# Substitutions in an antibody Fv against a transcobalamin-like domain

The target is a bacterial transcobalamin-like C-terminal domain-containing protein.

Target sequence: MDLVTVQITGGPSTSVAWTQGMNVQQAMELAYVAINNSQQFTYALQYYGSYGYLVMMINETYDSFFSSSAPYWYWELLVNGQPSSLGIDSEILNPGDEVTFQFSQYSANLHSKSSLQVKFDNQLKRD

Starting Fv, with heavy (HC) and light (LC) chains each numbered sequentially: VH: EVQLQQSGAELVRAGSSVKMSCKASGYTFTSSRFNWVKQRPGQGLEWIGYIVPKKDLTKYNEKFKGKTTLTVDKSSSTAYMQLRSLTSEDSAVYFCARNGPGIPPPRLAYWGQGTTLTVSS VL: DISMTQGTSSLSARLGDRVTISCRASQDIGKFLNWYQQKPDGTVSLLIYYTDLLNSGVPSRFSGSGSGTDYSLTISTLEQEDIATYFCQQGFELPVTFGGGTKLEIK

Predicted structure:
């Protein structure tokens, strides 16, 4: 069975069945269903018309694009470790692809990128 | 380092076609969009369209639909733009430019040196 | 389409002056506004992206600001190498559109 992996840096990782023509958004939806625990994985999207959908929040960590000033932080899409400039509804996946969302500092230059480790701890939130 | 090297200047007759190239080096060819931008002498910049090498997906500015065809050759890391039915209005410098990382929206982080096209009657 | 208006097509200033170049979008573009510099030899490069982020290697005398429909590029202390034409560009939606450009000259 062909699989793709959806992983959040510092958070959950799961593999889901790949189908021909599958995009990142569809893989995220399958990962949400497979994890079946919104305390471990939940997300919000922002729609930008012809640019498609962007991830604005994973597990209550929101991007800061609408903050007053830099630095800006956001959920960076990586496919097999390579940054994507496509919306999650436009990035088409191949069998074995690894999709990673990483909470990163927004940058024009790949050499200038920084990342922040996001903590996932559903057990603490229940208390 | 990302670098974009464009093909040399072209002098062509009205009514003919021309195909120019943009060769990428450095960062991975398939991870971004190749954009094409027109600049007529002494004038501003006009976006023609882009191609996403990974899927041969194209988007065109409506003004250039029918005039232009964008293609890529992944094995040579080269993007191409063909202009057809040339007129004097097509005389311009044509730039290729690649998007930087991150979404949304595209910013043109890397630019080629431009290709000058002169269309003679 | 979103139209981008640079109200001044040509601007003259002295070395050391503070220079501000304006750009207006026909609708709210959510800070998705980039600035490009075109040197006299025709070379184009990204200067500022997302309103206020300096591209790598851009001198700190350059800054950007704005929100909604109104944006500006500022050069705090004009230098000889800053002679160029400056274009704004909205990255909010397709088609990508540029302002008409502001040619900056030293008087």
């Amino acid at each position: 069975m062909d699989l793709v992996t959806v992983q959040i840096t510092g958070g959950p990782s799961t593999s889901v069945a790949w189908t021909q023509g599958m995009n990142v958004q569809q893989a995220m939806e399958l990962a949400y269903v497979a994890i079946n625990n919104s305390q471990q994985f939940t997300y919000a999207l922002q729609y930008y018309g012809s640019y498609g959908y962007l991830v604005m929040m994973i597990n209550e960590t929101y991007d800061s694009f609408f903050s007053s000033s830099a630095p800006y932080w956001y959920w960076e899409l990586l496919v097999n470790g390579q940054p994507s400039s496509l919306g999650i509804d436009s990035e088409i996946l191949n069998p074995g692809d690894e999709v990673t969302f990483q909470f990163s500092q927004y940058s024009a230059n790949l050499h200038s990128k920084s990342s922040l480790q996001v903590k996932f701890d559903n057990q603490l939130k229940r208390d | 380092e990302v670098q974009l090297q464009q093909s040399g200047a072209e002098l062509v007759r009205a009514g003919s076609s021309v195909k120019m190239s943009c060769k990428a080096s450095g960062y991975t060819f398939t991870s971004s969009r190749f954009n094409w931008v027109k600049q007529r002498p002494g004038q501003g910049l006009e976006w023609i369209g882009y191609i996403v090498p990974k899927k041969d997906l194209t988007k065109y500015n409506e003004k250039f639909k029918g005039k232009t065809t964008l293609t890529v050759d992944k094995s040579s890391s080269t993007a191409y733009m063909q202009l057809r039915s040339l007129t004097s209005e097509d005389s311009a410098v044509y730039f290729c430019a690649r998007n930087g990382p991150g979404i949304p929206p595209p910013r043109l982080a890397y630019w080629g040196q431009g290709t000058t096209l002169t269309v003679s009657s | 389409d979103i139209s981008m208006t640079q109200g001044t097509s040509s601007l003259s200033a002295r070395l050391g002056d503070r220079v501000t170049i304006s750009c207006r979008a026909s609708q709210d573009i959510g800070k998705f506004l980039n600035w490009y510099q075109q040197k006299p030899d025709g070379t184009v490069s990204l200067l500022i992206y997302y309103t206020d982020l300096l591209n790598s290697g851009v001198p700190s005398r350059f800054s950007g600001s704005g929100s909604g429909t109104d944006y500006s590029l500022t050069i705090s202390t004009l230098e000889q190498e800053d002679i160029a034409t400056y274009f704004c560009q909205q990255g909010f939606e397709l088609p990508v559109t540029f302002g008409g450009g502001t040619k900056l000259e030293i008087k």

All structures and binding outcomes here are computed predictions, not measurements.

## 1. LC p.Gly30Phe

LC p.Gly30Phe is predicted to leave binding about unchanged. Neither glycine nor phenylalanine at this CDR-L1 position makes a lasting contact with the target, so the added ring appears to have no partner. The starting design is retained.

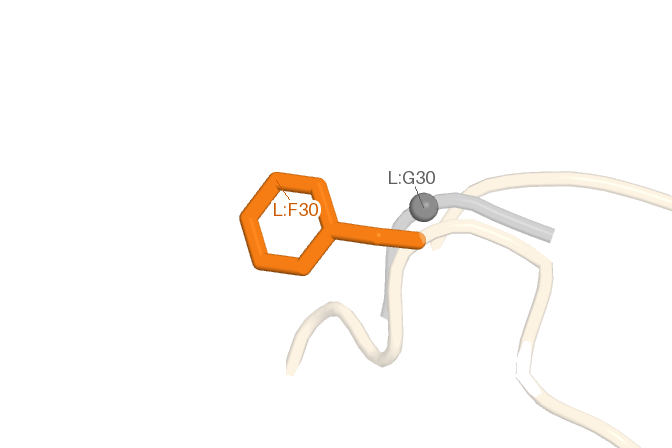
LC p.Gly30Phe, with the old residue gray and the new one orange; target residues, blue in the close-ups, are too distant to appear here. The close-ups each come from a single predicted structure, whose polar contacts are dashed; the text follows the consensus of the predictions, so the two can differ.

## 2. HC p.Ile103Thr + p.Pro105Phe

HC p.Ile103Thr + p.Pro105Phe, both in CDR-H3, is expected to enhance affinity greatly. HC Ile103 lies against target Leu54, Ser85 and Leu86. The threonine keeps Leu54, meets target Tyr74 and Tyr106, and hydrogen-bonds to the latter. Where HC Pro105 reaches only target Tyr51, phenylalanine spreads across Tyr48, Leu54, Phe65 and Tyr106.

Nearby, HC Pro104 picks up target Tyr51 and Leu86, and the HC Gly100 backbone gains a hydrogen bond to target Ser85 as HC Arg33 loses one. Covering an aromatic patch with a ring is a plausible source of the gain, but the substitutions cannot be credited separately. Both are carried forward.

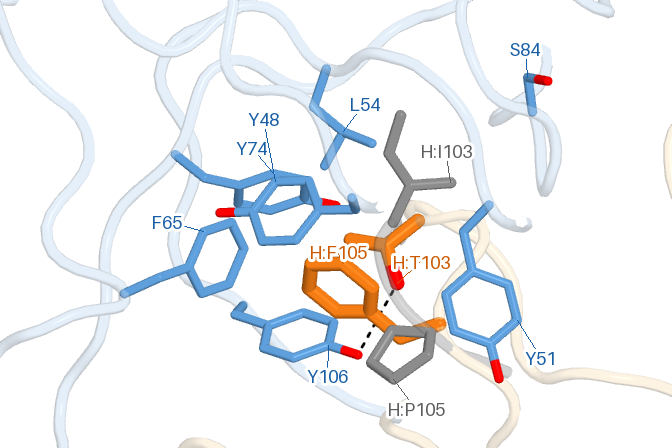
HC p.Ile103Thr + p.Pro105Phe among target Tyr48, Tyr51, Leu54, Phe65, Tyr74 and Tyr106.

## 3. HC p.Pro106Ile

The calculation favors HC p.Pro106Ile. Both residues rest against target Tyr51, and after the substitution the neighboring HC Phe105 engages that tyrosine too. Removing proline's backbone restraint may let CDR-H3 settle around the ring while keeping a nonpolar side chain beside it. This becomes the best design so far.

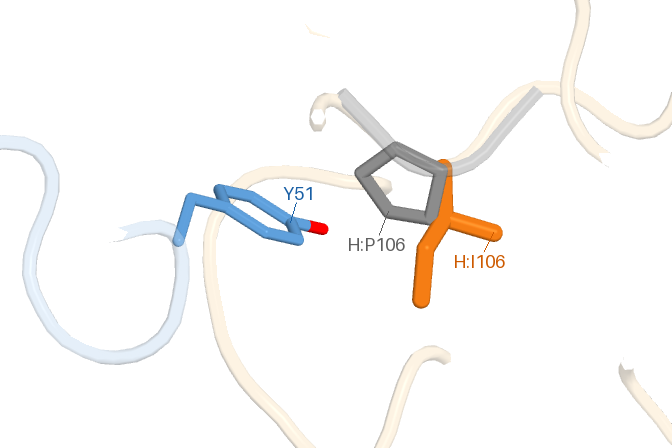
HC p.Pro106Ile beside target Tyr51.

## 4. HC p.Pro104Lys + LC p.Leu53Pro

HC p.Pro104Lys + LC p.Leu53Pro is predicted to be severely damaging. In CDR-H3, the lysine gives up proline's contact with target Leu54, though it forms a salt bridge to Asp89 and a hydrogen bond to the Tyr51 backbone. In CDR-L2, the new proline keeps target Tyr72 but exchanges Tyr106 for Ala70.

HC Gly102 also loses its hydrogen bond to target Tyr74, and HC Ile106 its packing against Tyr51. The new polar contacts seem not to repay the disturbed fit, although either substitution could be responsible. Neither is kept.

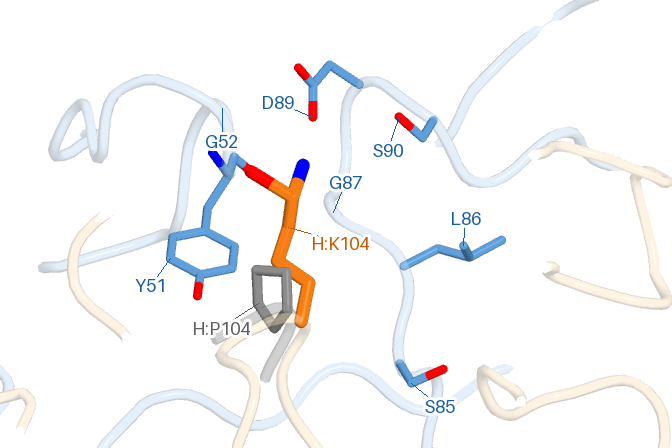
HC p.Pro104Lys with target Tyr51, Leu86, Gly87 and Asp89.

## 5. HC p.Phe29Tyr + p.Arg107Leu

Binding is predicted to strengthen with HC p.Phe29Tyr + p.Arg107Leu. In CDR-H1, HC Phe29 has no stable partner, whereas tyrosine lies against target Gln82, Pro83 and Leu110. Nearby HC Ser31 gains contact with target Ser84 and Leu86. In CDR-H3, leucine gives up arginine's hydrogen bond and packing with target Tyr106 and sits against Ala108, a suitable nonpolar neighbor.

Broader engagement of CDR-H1 may explain the benefit, though the leucine could contribute as well. Both enter the best design so far.

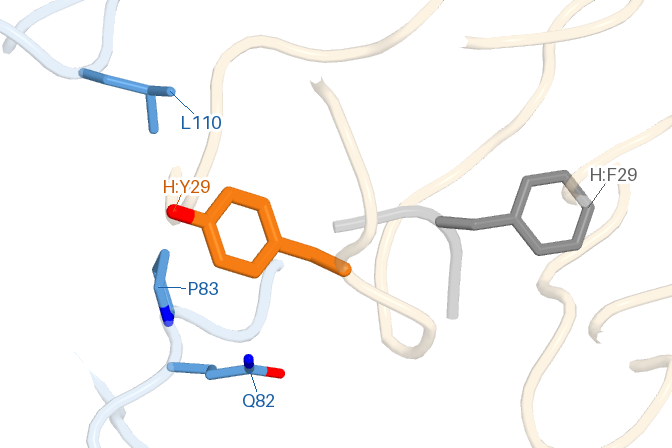
HC p.Phe29Tyr near target Gln82, Pro83 and Leu110, with the earlier binder superposed on the new pose.

## 6. HC p.Ile106Gly + LC p.Lys31Pro

HC p.Ile106Gly + LC p.Lys31Pro is predicted to be tolerated, without a gain. Glycine keeps the backbone hydrogen bond to target Tyr51 but loses isoleucine's packing. In CDR-L1, lysine's hydrogen bonds to target Tyr72 and the Ser67 and Ser68 backbone give way to proline contacts with Phe65, Phe66 and Tyr72. HC Leu107 also shifts from target Ala108 to Tyr106. These exchanges may roughly cancel, and the pair is not adopted.

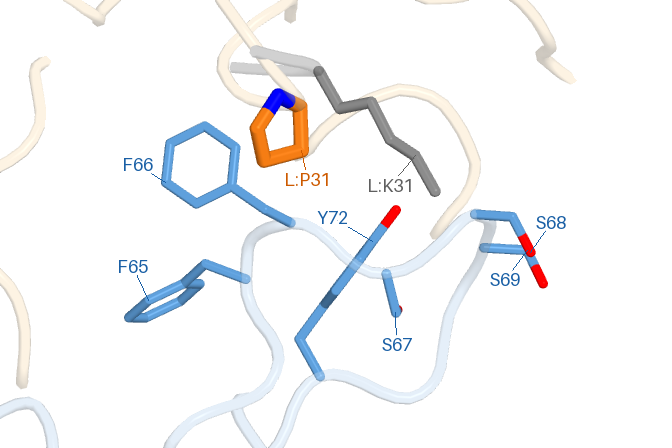
LC p.Lys31Pro beside target Phe65, Phe66, Ser67, Ser68 and Tyr72.

## 7. HC p.Gly100Gln

HC p.Gly100Gln is expected to reduce affinity. This CDR-H3 glycine hydrogen-bonds through its backbone to target Ser85. Glutamine loses that bond and reaches target Ser107 and Ala108, while HC Leu107 leaves Ala108. Despite a new backbone bond between HC Gly102 and target Ser84, the loop seems to accommodate this side chain poorly, so glycine stays.

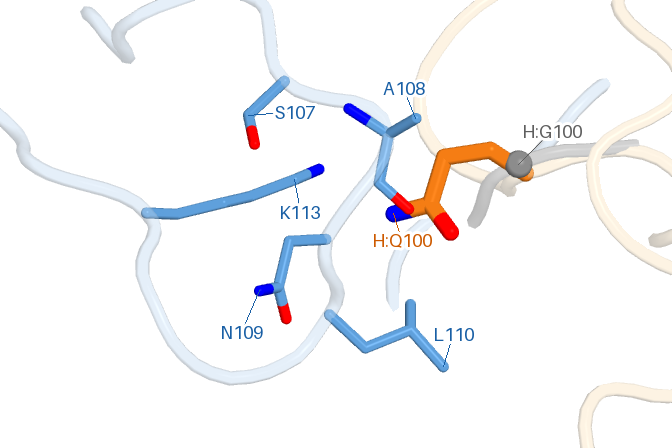
HC p.Gly100Gln with target Ser107, Ala108, Asn109, Leu110 and Lys113.

## 8. LC p.Lys31Thr

The calculation is indifferent to LC p.Lys31Thr. The shorter threonine loses the hydrogen bonds to target Ser67, Ser68 and Tyr72 and finds no lasting replacement. Those bonds apparently add little net benefit, perhaps because water serves these groups about as well as a flexible lysine does. The best design so far is unchanged.

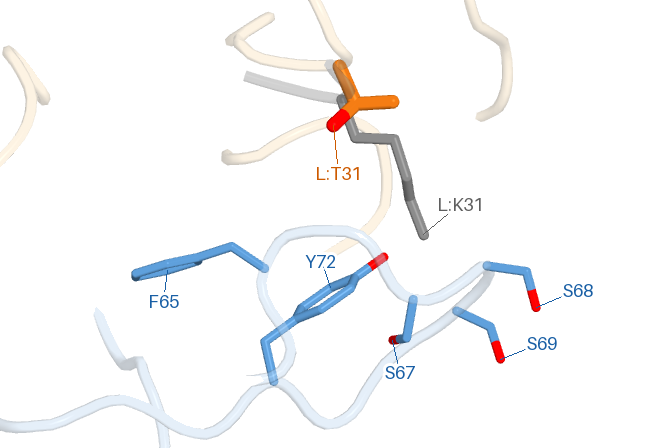
LC p.Lys31Thr near target Phe65, Ser67, Ser68, Ser69 and Tyr72.

## 9. LC p.Lys31Val + p.Phe92Tyr

LC p.Lys31Val + p.Phe92Tyr is disfavored by the calculation. Valine replaces lysine's hydrogen bonds with nonpolar contacts to target Phe65 and Tyr72. In CDR-L3, LC Phe92 only grazes target Tyr51, while tyrosine leans on Tyr48. Elsewhere, some contacts form, but LC Tyr50 loses its hydrogen bond to the target Phe65 backbone and HC Pro101 leaves Pro83.

Both losses also occur in the neutral variant 6, so the contacts do not clearly explain this outcome. The pair is dropped.

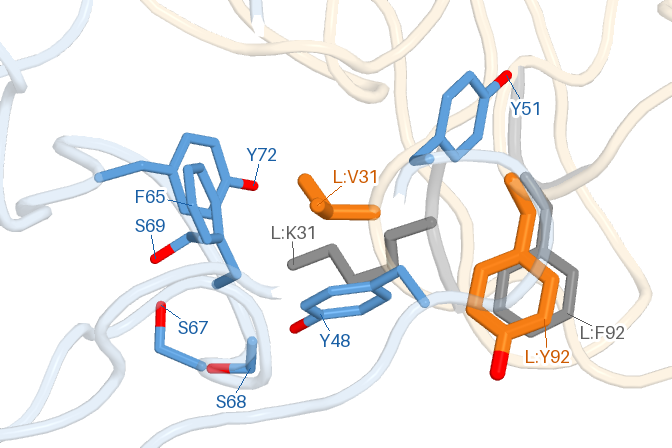
LC p.Lys31Val + p.Phe92Tyr with target Tyr48, Tyr51, Phe65 and Tyr72.

## 10. HC p.Phe105Tyr + p.Leu107Met

HC p.Phe105Tyr + p.Leu107Met is predicted to weaken binding. The tyrosine retains target Tyr48 and Tyr51 but loses Leu54, while methionine touches target Ala108 as leucine does. A hydroxyl may sit poorly in this largely nonpolar patch, although a cost from the more flexible methionine cannot be excluded. Neither is carried forward.

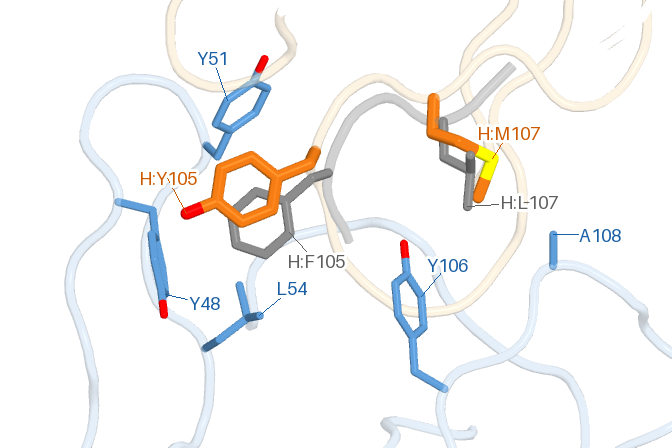
HC p.Phe105Tyr + p.Leu107Met among target Tyr48, Tyr51, Leu54, Tyr106 and Ala108.

## 11. HC p.Thr103Ser + LC p.Glu93Tyr

Little change in affinity is expected from HC p.Thr103Ser + LC p.Glu93Tyr. In the best design so far, HC Thr103 touches target Tyr106 and bonds through its backbone to Ser85. Serine keeps the Tyr106 contact and hydrogen-bonds there instead, suggesting that either small hydroxyl residue fits. In CDR-L3, glutamate merely brushes target Tyr51, and tyrosine finds no consistent partner. The variant is set aside.

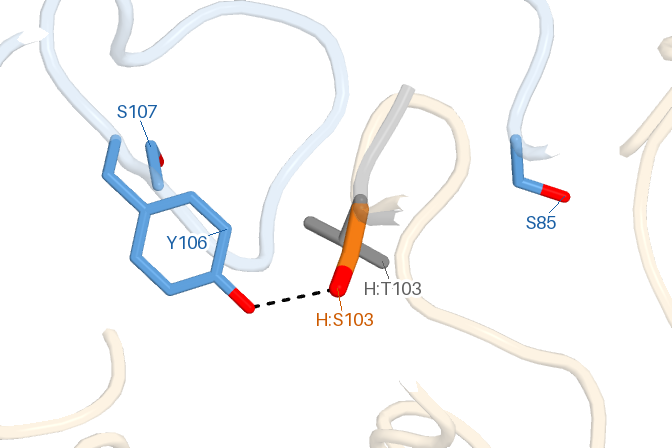
HC p.Thr103Ser beside target Ser85, Tyr106 and Ser107.

## 12. HC p.Asn99Thr

The calculation disfavors HC p.Asn99Thr. Asparagine, at the start of CDR-H3, has only marginal contact with target Ser85, and threonine has no persistent contact at all. HC Leu107 also loses target Ala108. Direct contacts explain little here, though the branched side chain may alter how the loop is supported. Asparagine is retained.

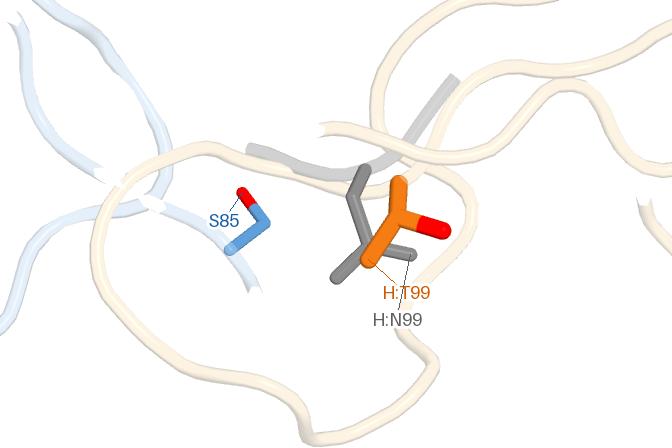
HC p.Asn99Thr near target Ser85.

## 13. HC p.Tyr29Phe + p.Ser32Lys

Affinity is expected to fall with HC p.Tyr29Phe + p.Ser32Lys. The restored phenylalanine lacks tyrosine's contacts with target Gln82, Pro83 and Leu110, and the lysine, like serine before it, only skims the surface. Between them, HC Ser31 loses its contacts with target Ser84 and Leu86 and its backbone bond to Ser85.

This mirrors variant 5 and suggests that HC Tyr29 helps seat CDR-H1, although neither variant isolates it. The pair is rejected.

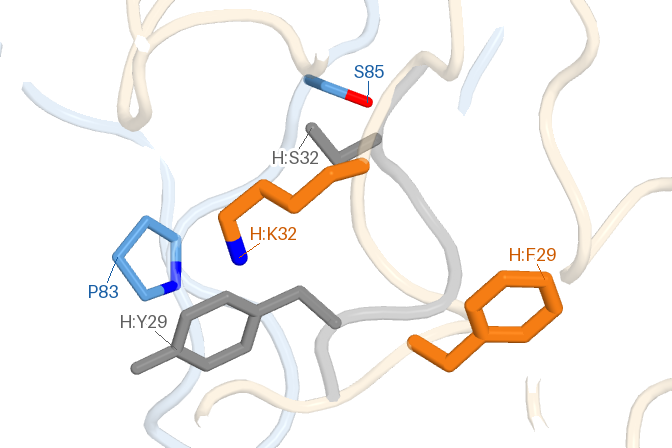
HC p.Tyr29Phe + p.Ser32Lys near target Pro83 and Ser85, with the earlier binder superposed on the new pose.

## 14. HC p.Pro104His

HC p.Pro104His is predicted to be tolerated but not advantageous. Histidine preserves the contact with target Leu54, adds Ser85 and Leu86, and hydrogen-bonds to the Leu86 backbone. The cost of burying a polar ring or losing proline's rigidity may offset these additions. Proline stays, though it does not appear essential.

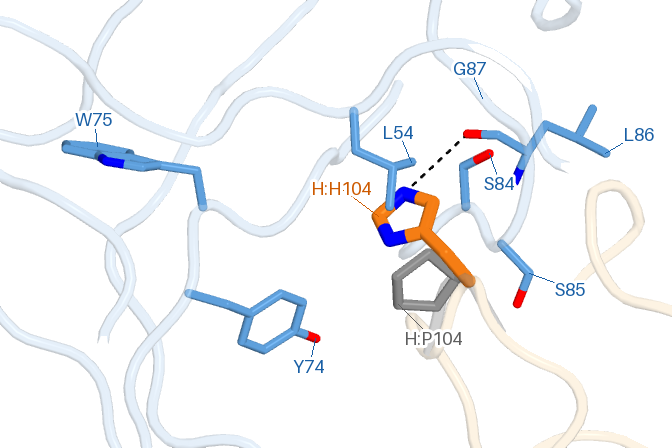
HC p.Pro104His with target Leu54, Tyr74, Ser85 and Leu86.

## 15. HC p.Ser31Ala + p.Ala109Asn

HC p.Ser31Ala + p.Ala109Asn is predicted to be damaging. HC Ser31 fits against target Ser84 and Leu86 and hydrogen-bonds to Ser85 and Glu91, whereas alanine, lacking the hydroxyl, makes only glancing contact. In CDR-H3, the new asparagine turns a marginal contact with target Ala108 into packing and a hydrogen bond to its backbone, but HC Leu107 loses that partner.

CDR-H2 contacts change too: HC Lys55 gains a salt bridge to target Glu91, while HC Val52 leaves Leu86. Either the missing hydroxyl or competition for target Ala108 could account for the outcome. Neither substitution is kept.

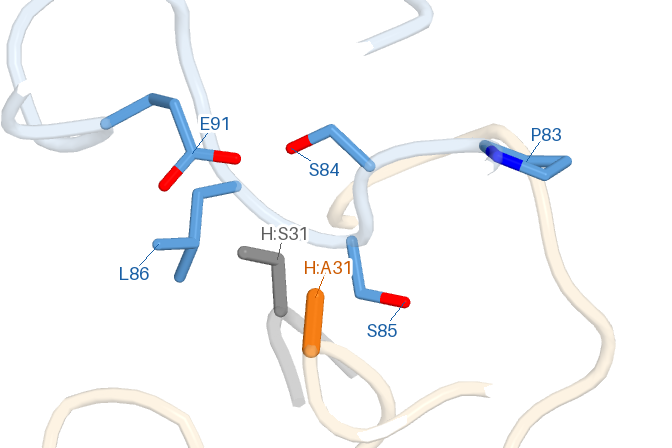
HC p.Ser31Ala beside target Pro83, Ser84, Ser85, Leu86 and Glu91.

## The resulting design and what the target prefers

The overall best is variant 5, carrying HC p.Phe29Tyr + p.Ile103Thr + p.Pro105Phe + p.Pro106Ile + p.Arg107Leu with an unchanged light chain. It is strongly favored over the start by the calculation, and its interface is predicted with confidence.

Final sequences: VH: EVQLQQSGAELVRAGSSVKMSCKASGYTYTSSRFNWVKQRPGQGLEWIGYIVPKKDLTKYNEKFKGKTTLTVDKSSSTAYMQLRSLTSEDSAVYFCARNGPGTPFILLAYWGQGTTLTVSS VL: DISMTQGTSSLSARLGDRVTISCRASQDIGKFLNWYQQKPDGTVSLLIYYTDLLNSGVPSRFSGSGSGTDYSLTISTLEQEDIATYFCQQGFELPVTFGGGTKLEIK

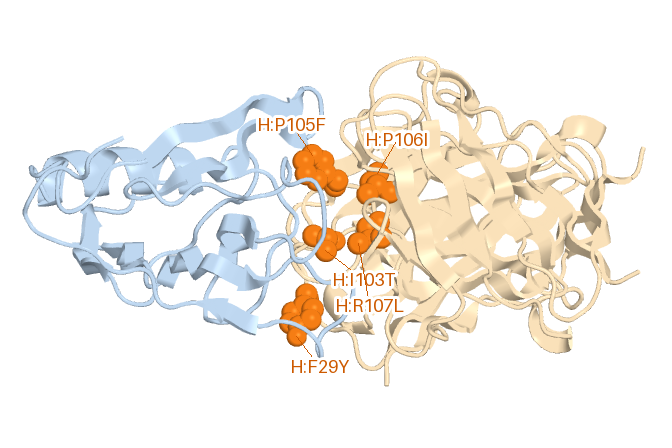
The final complex, with the target pale blue, the binder pale orange and side chains that differ from the start as orange spheres.

The predictions favor a CDR-H3 that covers target Tyr48, Tyr51 and Leu54 with nonpolar surface, using HC Phe105 supported by HC Ile106. Proline or histidine at HC 104 maintains contact with target Leu54. A small hydroxyl residue at HC 103 suits target Tyr106, and HC Leu107 meets Ala108. HC Gly100 and Gly102 supply backbone hydrogen bonds to target Ser85.

Around this center, the favored design places HC Tyr29 against target Pro83 and Leu110, while the small, polar HC Ser31 and the positive HC Lys54 engage target Glu91. LC Tyr49 and Tyr50, never varied, lay aromatic rings against the region around target Tyr106. LC 31 is more permissive than its hydrogen bonds suggest.

The calculations argue against HC Thr99 and HC Gln100. Less specifically, because each comes from a pair, they caution against lysine at HC 104 with proline at LC 53, a hydroxyl on the HC 105 or LC 92 ring, and removal of the hydroxyls at HC 29 and 31. New contacts alone are no assurance of better predicted binding, especially when they displace existing ones.